# Designing a minibinder against an HxlR-type helix-turn-helix protein

## The target and its site

The target is an HTH hxlR-type domain-containing protein from Actinomycetota, and the sequence used here may be only one domain of it. HxlR-type proteins are a family of bacterial transcription regulators.

Target sequence: MLLGTLSAGAAGFAELGRGAHGISDSVLAERLVELQGAGLITRHVAPGPPVTVTYGLSEAGAALVPVLQQLGAWASAHLGERAK

The binder is a 94-residue minibinder built from four helices.

Starting design: SEEEEEEAEDEELAEKALRLLLRLLAKANDPAAKLLKSVFSDPENKKEMKSKLKKAIKAIKKAKGGSKAAIAAFKEFLEDIIIKFLIKEKKKKR

This is the structural model for those sequences.
């Protein structure tokens, strides 16, 4: 979950790719565009050298992380292997 | 039958998950959370969301990945749905 990763701090594309096991660069880029379009993350460009791009949580993104984490805890309690 | 009991359980779990989501969105003090609460309070959106939750619950239980896998899968599913509804609502205002 990219929102969860960004709750630990702003990160660049390569950093997000390393943490997002098995996601191709094209899938990661598309997801970041979607999150930005939904207003859940911000994209920041810092002048160089080199020019750097980092992503961080918006206020909306930060507000939704606890919601997603609590539903994740619910899923752990009800949908994990032992729930079977 | 055992299959009918599993279907009813999954439906009940989907209902419980939706009620928890709405409760948590109401607690979040942010305009986007309020928008999502309003969106998911609409009867047609609630029905669609429950159907998607049930499918996600079935898939996660079938995958047998353990608690960490269940947490990751459910959060990813919710993130995706939330993105889609927020983008859709932004387009309605244009």
């Amino acid at each position: 979950m990219l929102l969860g990763t960004l709750s630990a701090g702003a990160a660049g594309f390569a950093e997000l790719g390393r943490g997002a096991h098995g996601i191709s660069d094209s899938v990661l880029a598309e997801r970041l565009v979607e999150l930005q379009g939904a207003g859940l993350i911000t994209r920041h460009v810092a002048p160089g050298p080199p020019v750097t791009v980092t992503y961080g949580l918006s206020e909306a993104g930060a507000a939704l992380v606890p919601v997603l984490q609590q539903l994740g805890a619910w899923a752990s309690a009800h949908l994990g292997e032992r729930a079977k | 039958s055992e299959e009918e009991e599993e279907e009813a359980e999954d439906e009940e779990l989907a209902e419980k998950a939706l009620r928890l989501l709405l409760r948590l969105l109401a607690k979040a003090n942010d305009p986007a959370a309020k928008l999502l609460k309003s969106v998911f309070s609409d009867p047609e959106n609630k029905k669609e969301m429950k159907s998607k939750l049930k499918k996600a619950i079935k898939a996660i239980k079938k995958a047998k990945g353990g608690s960490k896998a269940a947490i990751a899968a459910f959060k990813e599913f919710l993130e995706d749905i939330i993105i889609k509804f927020l983008i859709k609502e932004k387009k309605k205002k244009r």

The site on the target is largely greasy. One helix offers L64, V67, L68, L71, W74, A75 and L79. Beside it lie the chain start (M1, L2, L3) and a stretch from R31 to L40 that mixes charged R31 and E34 with L35, G37, A38 and L40. In the starting design, the binder's helix 4 runs across all of these areas, while helix 1 covers W74 and L71, and helix 3 reaches L79.

The structures are computer models, and each verdict on binding comes from a predicted score of the interface, not from an experiment. Each candidate is compared with the working design, meaning the best one so far.

## Around L79, where helices 3 and 4 meet

The first candidate combined S67N + A70K + L78D. In the starting design, S67 sat in a loop with only slight contact to the target, A70 touched the target's L79, and L78 lay against its L68 and L71. Together the substitutions were predicted to impair binding severely, so the starting design remained the working design. N67 gained a hydrogen bond to the backbone of G80, but K70 lost its contact and D78 kept only L71. A charged side chain among leucines is a plausible cost, though the three effects can't be separated.

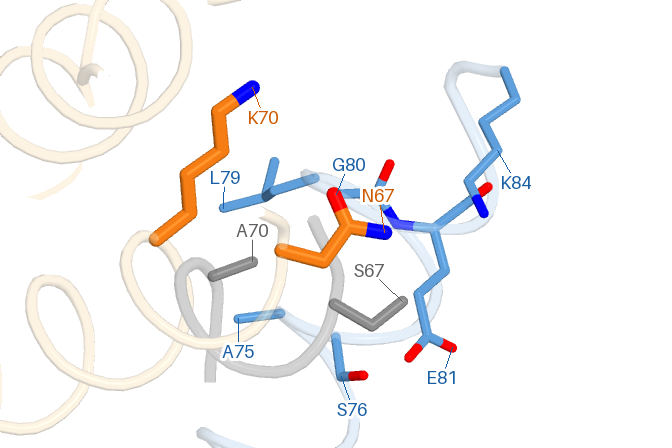
S67N and A70K near the target's A75, S76, L79, G80, E81 and K84, with the old side chains in gray, the new ones orange and the target's residues blue. Here and below, any dashes link polar atoms that lie close in one sampled model; only those that persist from model to model count as bonds in the text.

Next came I60E alone. I60, on helix 3, rested on the target's L79. The substitution was predicted to be harmful, and I60 was kept. E60 still touched L79, but F74 elsewhere on the binder lost its contacts with the target's L71 and W74. Placing a negative charge against a leucine probably explains part of the loss.

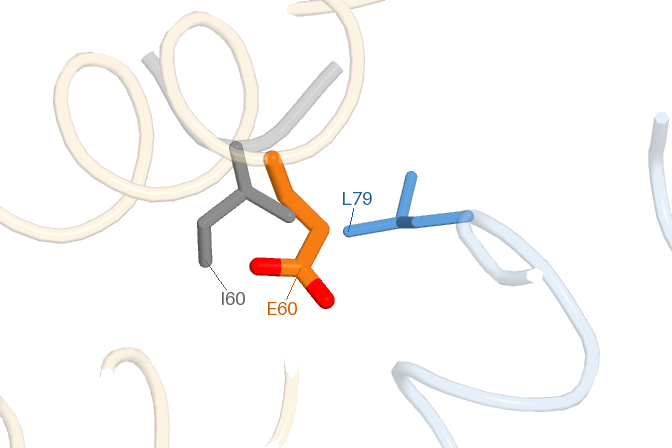
I60E beside the target's L79.

G66R changed a loop residue that only grazed the target's E81. Predicted affinity stayed about level, and the working design did not change. R66 found no lasting partner on the target, which fits a position at the rim where side chains matter little.

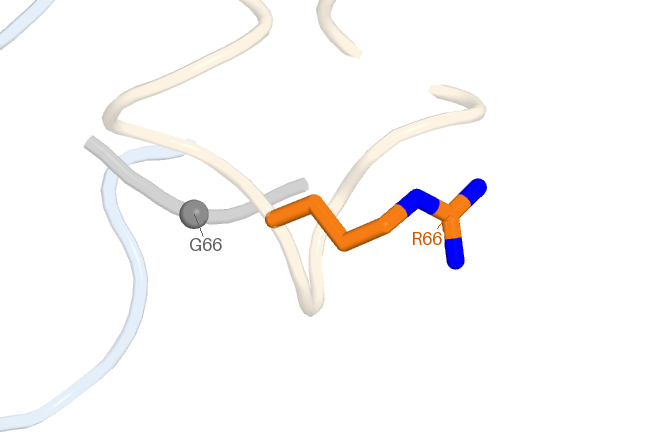
G66R, with the old binder laid onto the new pose and no target residue close enough to be drawn.

I60Y put an aromatic residue where I60 had touched L79. This candidate was predicted to be harmless, neither gaining nor losing appreciably, and was not carried forward. Y60 held L79 and added A75, while F74 lost its contact with W74. The larger ring may have gained in one place what was lost in another.

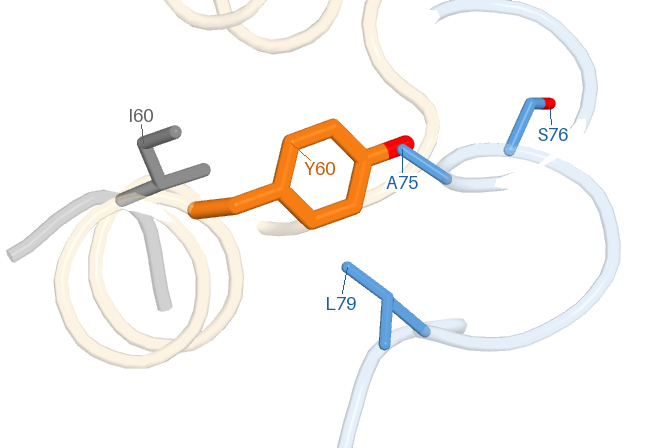
I60Y beside the target's A75, S76 and L79.

## Helix 4, from R31 to A38

D80S replaced an aspartate that formed a salt bridge with the target's R31 but also sat near E34, which has the same charge. The predicted effect on binding was negligible, and D80 stayed. S80 had only slight contact with R31. Losing an attraction and a repulsion together may have roughly cancelled out.

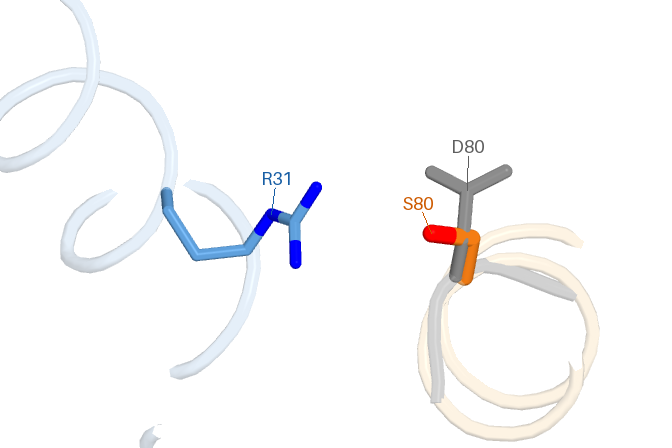
D80S near the target's R31.

Another candidate joined F74I + L86R + I87V. F74 had touched the target's L71, W74, A75 and L79; L86 had covered A38 and L40; I87 had covered A38. The set was predicted to destabilize the complex strongly, and the working design stood. I74 kept only A75, and V87 lost its contact. R86 stayed on A38 and formed a hydrogen bond to its backbone, but no longer reached L40. Smaller or charged side chains probably covered the greasy surface less well, but no single substitution can be blamed here.

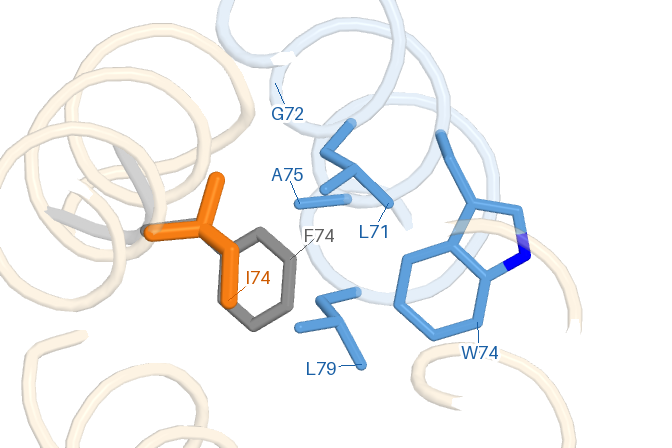
F74I beside the target's L71, G72, W74, A75 and L79.

D80E kept the negative charge of D80, with its R31 salt bridge and its E34 neighbor, on a longer side chain. Predicted affinity barely moved, so D80 was retained. E80 made no lasting contact with the target. As with D80S, the salt bridge could disappear at no visible cost.

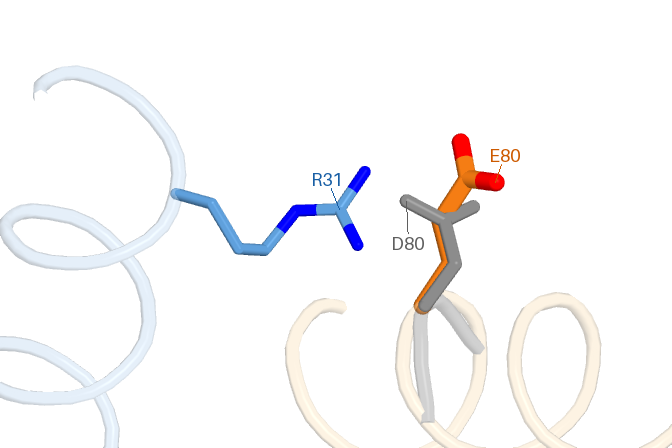
D80E near the target's R31.

## F74, helix 1 and the ends of helix 4

F74L tested the phenylalanine by itself, with its contacts to L71, W74, A75 and L79. It was predicted to impair binding, and F74 remained. L74 still touched L71, W74 and A75 but lost L79. The likely reason is size: leucine is smaller than phenylalanine and lacks its flat aromatic ring.

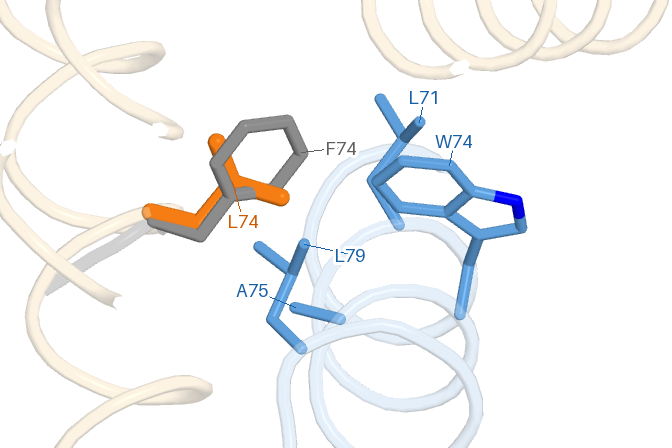
F74L beside the target's L71, W74, A75 and L79.

The next candidate carried L13F + S67N + D80Q. L13, on helix 1, had touched the target's W74 and H78; S67 made slight contact; D80 paired with R31. The combination was predicted to be harmful and was set aside. F13 kept W74 and exchanged H78 for L79, N67 had no lasting contact, and Q80 only brushed R31. F74 also lost W74. These contacts don't show which substitution was responsible.

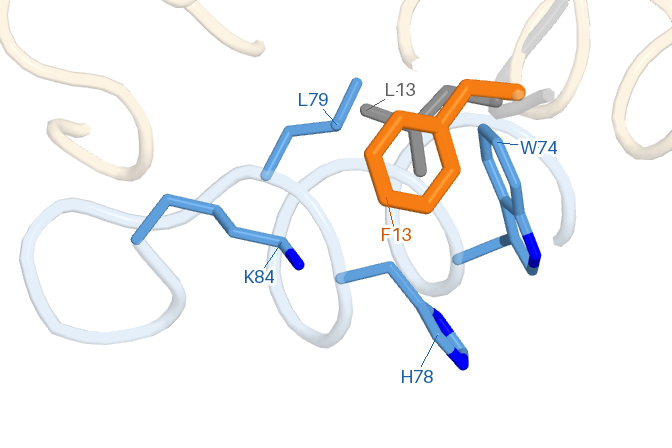
L13F near the target's W74, H78, L79 and K84.

L36M + A70E + K90P reached three helix positions. L36 had rested on the target's L64, A70 on L79, and K90 had a hydrogen bond to the backbone of G37. Predicted affinity decreased, leaving the working design as it was. M36 kept L64, while E70 and P90 lost their contacts. Proline's side chain cannot form the hydrogen bond that lysine made, which may have contributed, but the effects remain mixed.

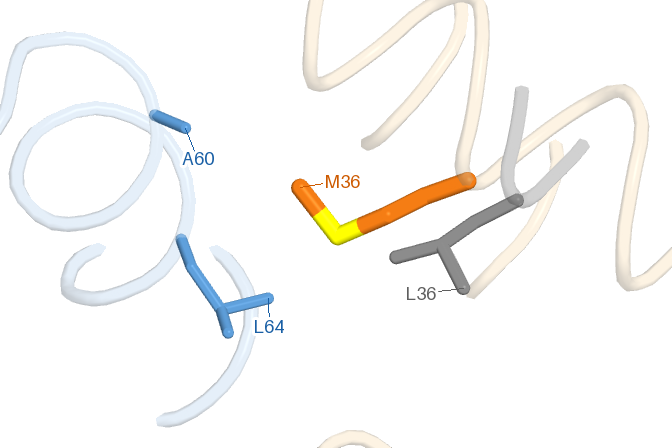
L36M near the target's A60 and L64.

L13E + I83T + L86I came next. L13 had touched W74 and H78, I83 had covered R31, E34 and L35, and L86 had covered A38 and L40. The trio was predicted to improve binding, and all three substitutions entered the working design. E13 now touched L79, T83 kept E34 and L35, and I86 kept both A38 and L40. D80 lost its salt bridge with R31. The contacts don't clearly explain the gain, and the trio was never split.

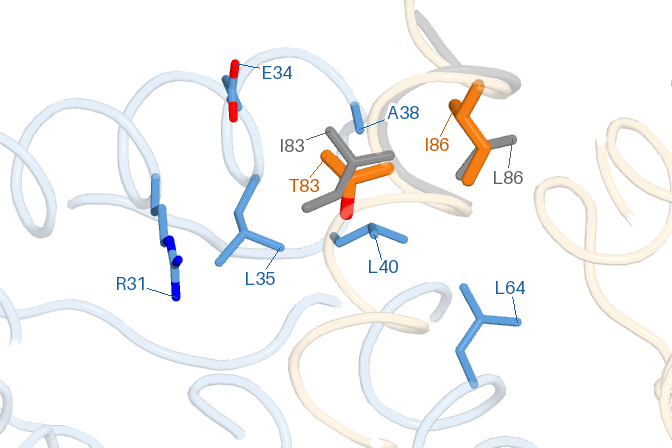
I83T and L86I near the target's R31, E34, L35, A38, L40 and L64.

## The helix 1 to helix 2 loop, and the target's chain start

D30T, in the loop after helix 1, was made on this updated design, where D30 touched the target's A60 and A63. It was predicted to be harmless and was not adopted. T30 kept A63 but not A60. A small polar side chain seems to serve about as well as a charged one here.

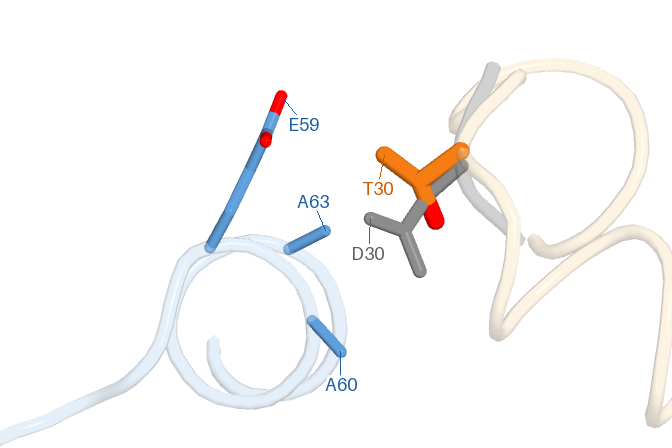
D30T near the target's E59, A60 and A63.

L20T + L36I + I57D changed three greasy residues. L20 had covered the target's L71 and W74, L36 had covered L64, and I57 had covered L79. The set was predicted to destabilize the complex, and the working design stayed put. T20 lost L71, and D57 exchanged L79 for a hydrogen bond to the backbone of G80, though I36 gained V67 and L71. The binder also shifted on the target. Less greasy cover is a likely factor, but the shares can't be divided.

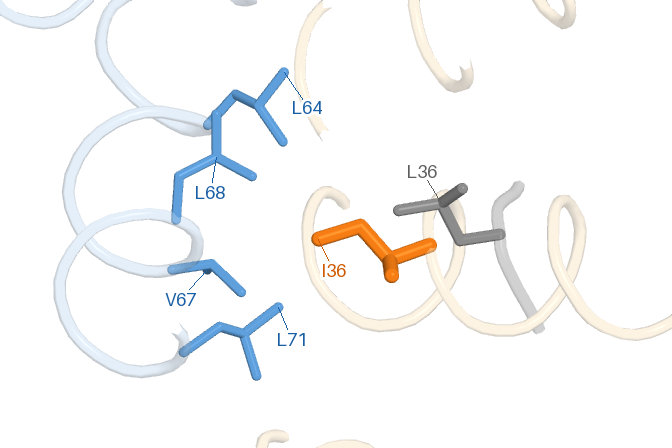
L36I near the target's L64, V67, L68 and L71, with the old binder laid onto the new pose.

E76N replaced a helix 4 glutamate that touched the target's M1 and formed a salt bridge with R31. Predicted binding was essentially unchanged, so E76 stayed. N76 gave up the salt bridge but made a hydrogen bond to the backbone of M1. One polar contact may have stood in for another.

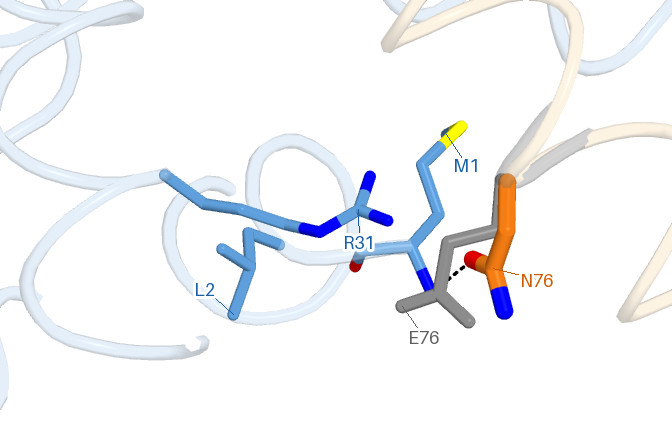
E76N near the target's M1, L2 and R31.

A28Q sat near the end of helix 1, where A28 had no lasting contact with the target. The substitution was predicted to make no real difference, and A28 was kept. Q28 came only marginally close to A63, P66 and V67, consistent with a position at the edge.

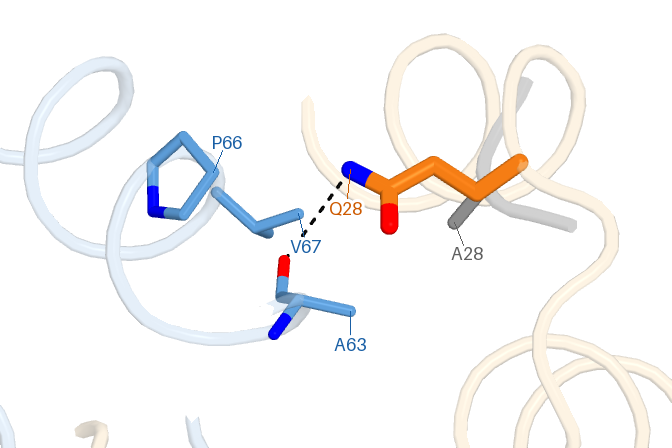
A28Q near the target's A63, P66 and V67.

## Helix 3 again, and the center of helix 4

I60Y returned, this time alongside E13, T83 and I86. I60 still touched only L79. Now the substitution was predicted to stabilize the complex, and Y60 joined the working design. It touched A75 and L79 and formed a hydrogen bond to the backbone of A75, which had been absent when I60Y was made on the starting design. That bond may account for the different result, although the binder's E6 also gained a salt bridge with R82.

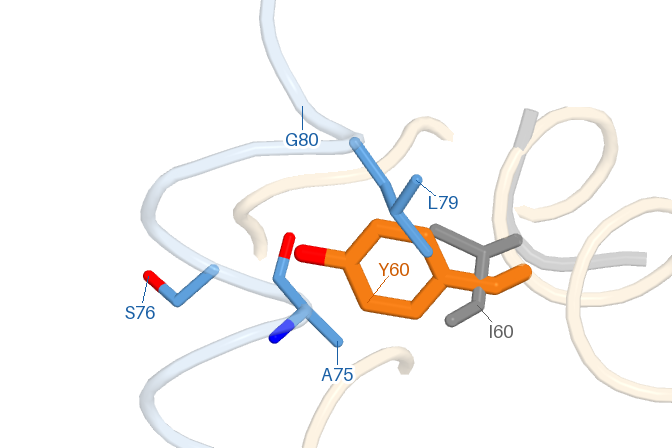
I60Y near the target's A75, S76, L79 and G80.

F74P replaced the phenylalanine that now touched L71 and A75. It was predicted to be very harmful, and F74 stayed. P74 kept only A75, and Y60 lost both its contact and its hydrogen bond with A75. Proline fits poorly in the middle of a helix, so the damage probably reached beyond this one side chain.

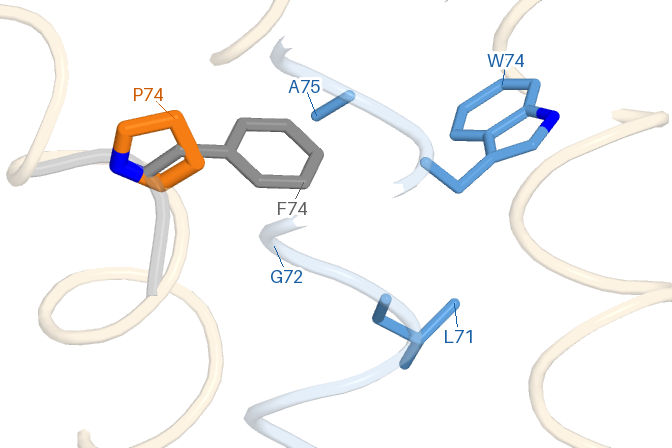
F74P near the target's L71, G72, W74 and A75.

D80V removed the negative charge of D80, which by now had only the like-charged E34 close by. Predicted affinity held steady, and D80 was left in place. V80 touched R31. Neither the charge nor its removal appears to matter much here.

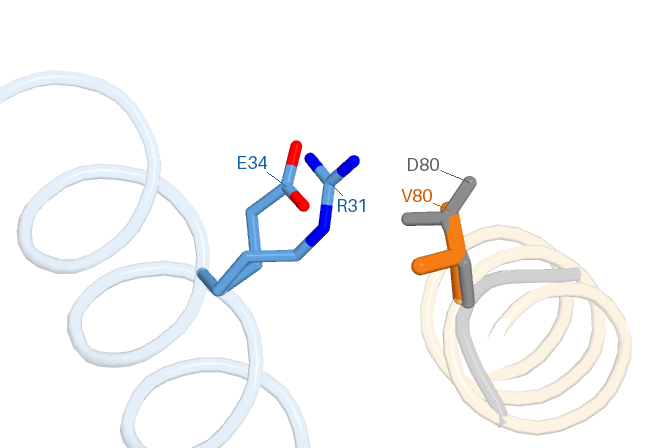
D80V near the target's R31 and E34.

L20F + K61W + E79V completed the series. L20 had covered L71 and W74; K61 had lain against R82, a like charge; E79 had touched M1, L2, L3, L35 and L68, with hydrogen bonds to the backbone of L2 and L3. Predicted affinity fell sharply, and none of the three was kept. F20 and W61 gained contacts, but V79 lost L2, L35 and both hydrogen bonds. Valine's side chain cannot form such bonds, a plausible cost that this combination does not isolate.

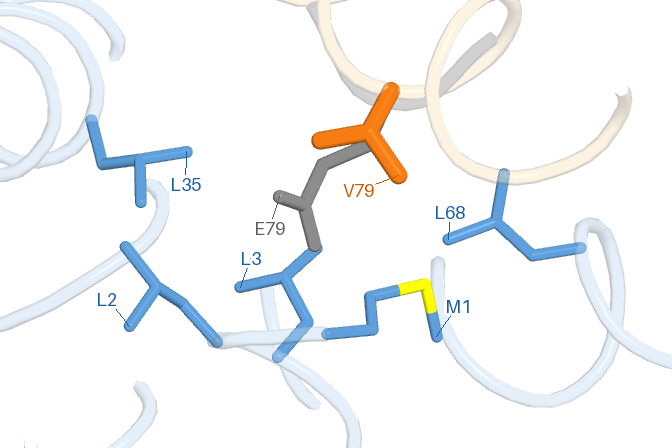
E79V near the target's M1, L2, L3, L35 and L68.

The overall best is therefore the working design with L13E, I60Y, I83T and L86I. It is predicted to bind far better than the starting design, through an interface modelled with confidence.

Final design: SEEEEEEAEDEEEAEKALRLLLRLLAKANDPAAKLLKSVFSDPENKKEMKSKLKKAIKAYKKAKGGSKAAIAAFKEFLEDIITKFIIKEKKKKR

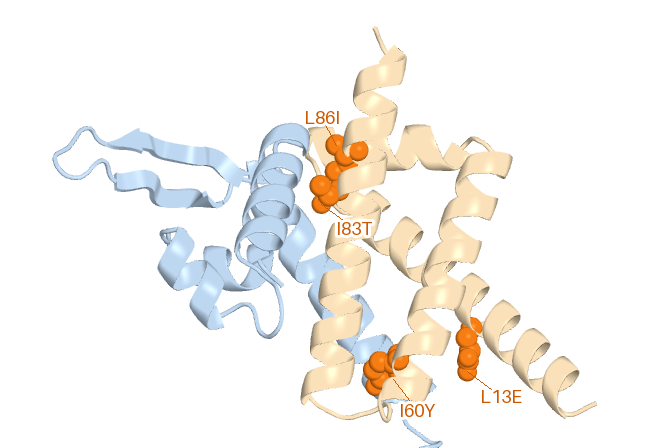
The whole final complex, with the target in pale blue, the binder in pale orange and the side chains that differ from the start as orange spheres.

## What this target wants from a binder

The predictions favor a large aromatic side chain at position 74, facing the target's L71 and A75. Leucine alone was worse there and proline far worse; isoleucine also appeared in a much weaker candidate, but with other changes.

At position 60, they favor tyrosine, which can cover A75 and L79 and bond to the backbone. Its benefit depended on the surrounding design, and glutamate there was harmful.

Greasy residues at 20, 57 and 78 cover the target's L71, W74 and L79. Polar or charged replacements appeared only in losing combinations, so keeping these residues is sensible but not proven. The same caution applies to E79, whose side chain bonds to the backbone of L2 and L3, and to K90, which bonds near G37 and A38.

E13, T83 and I86 are favored as a set; their separate worth is unknown. E13 also warns against a blanket ban on charge near L79.

Positions 28, 30, 66, 76 and 80 tolerated the single substitutions tried, so they are reasonable places to vary for other purposes. Above all, the predictions advise against shrinking F74, breaking helix 4 with proline, or setting a negative charge at position 60.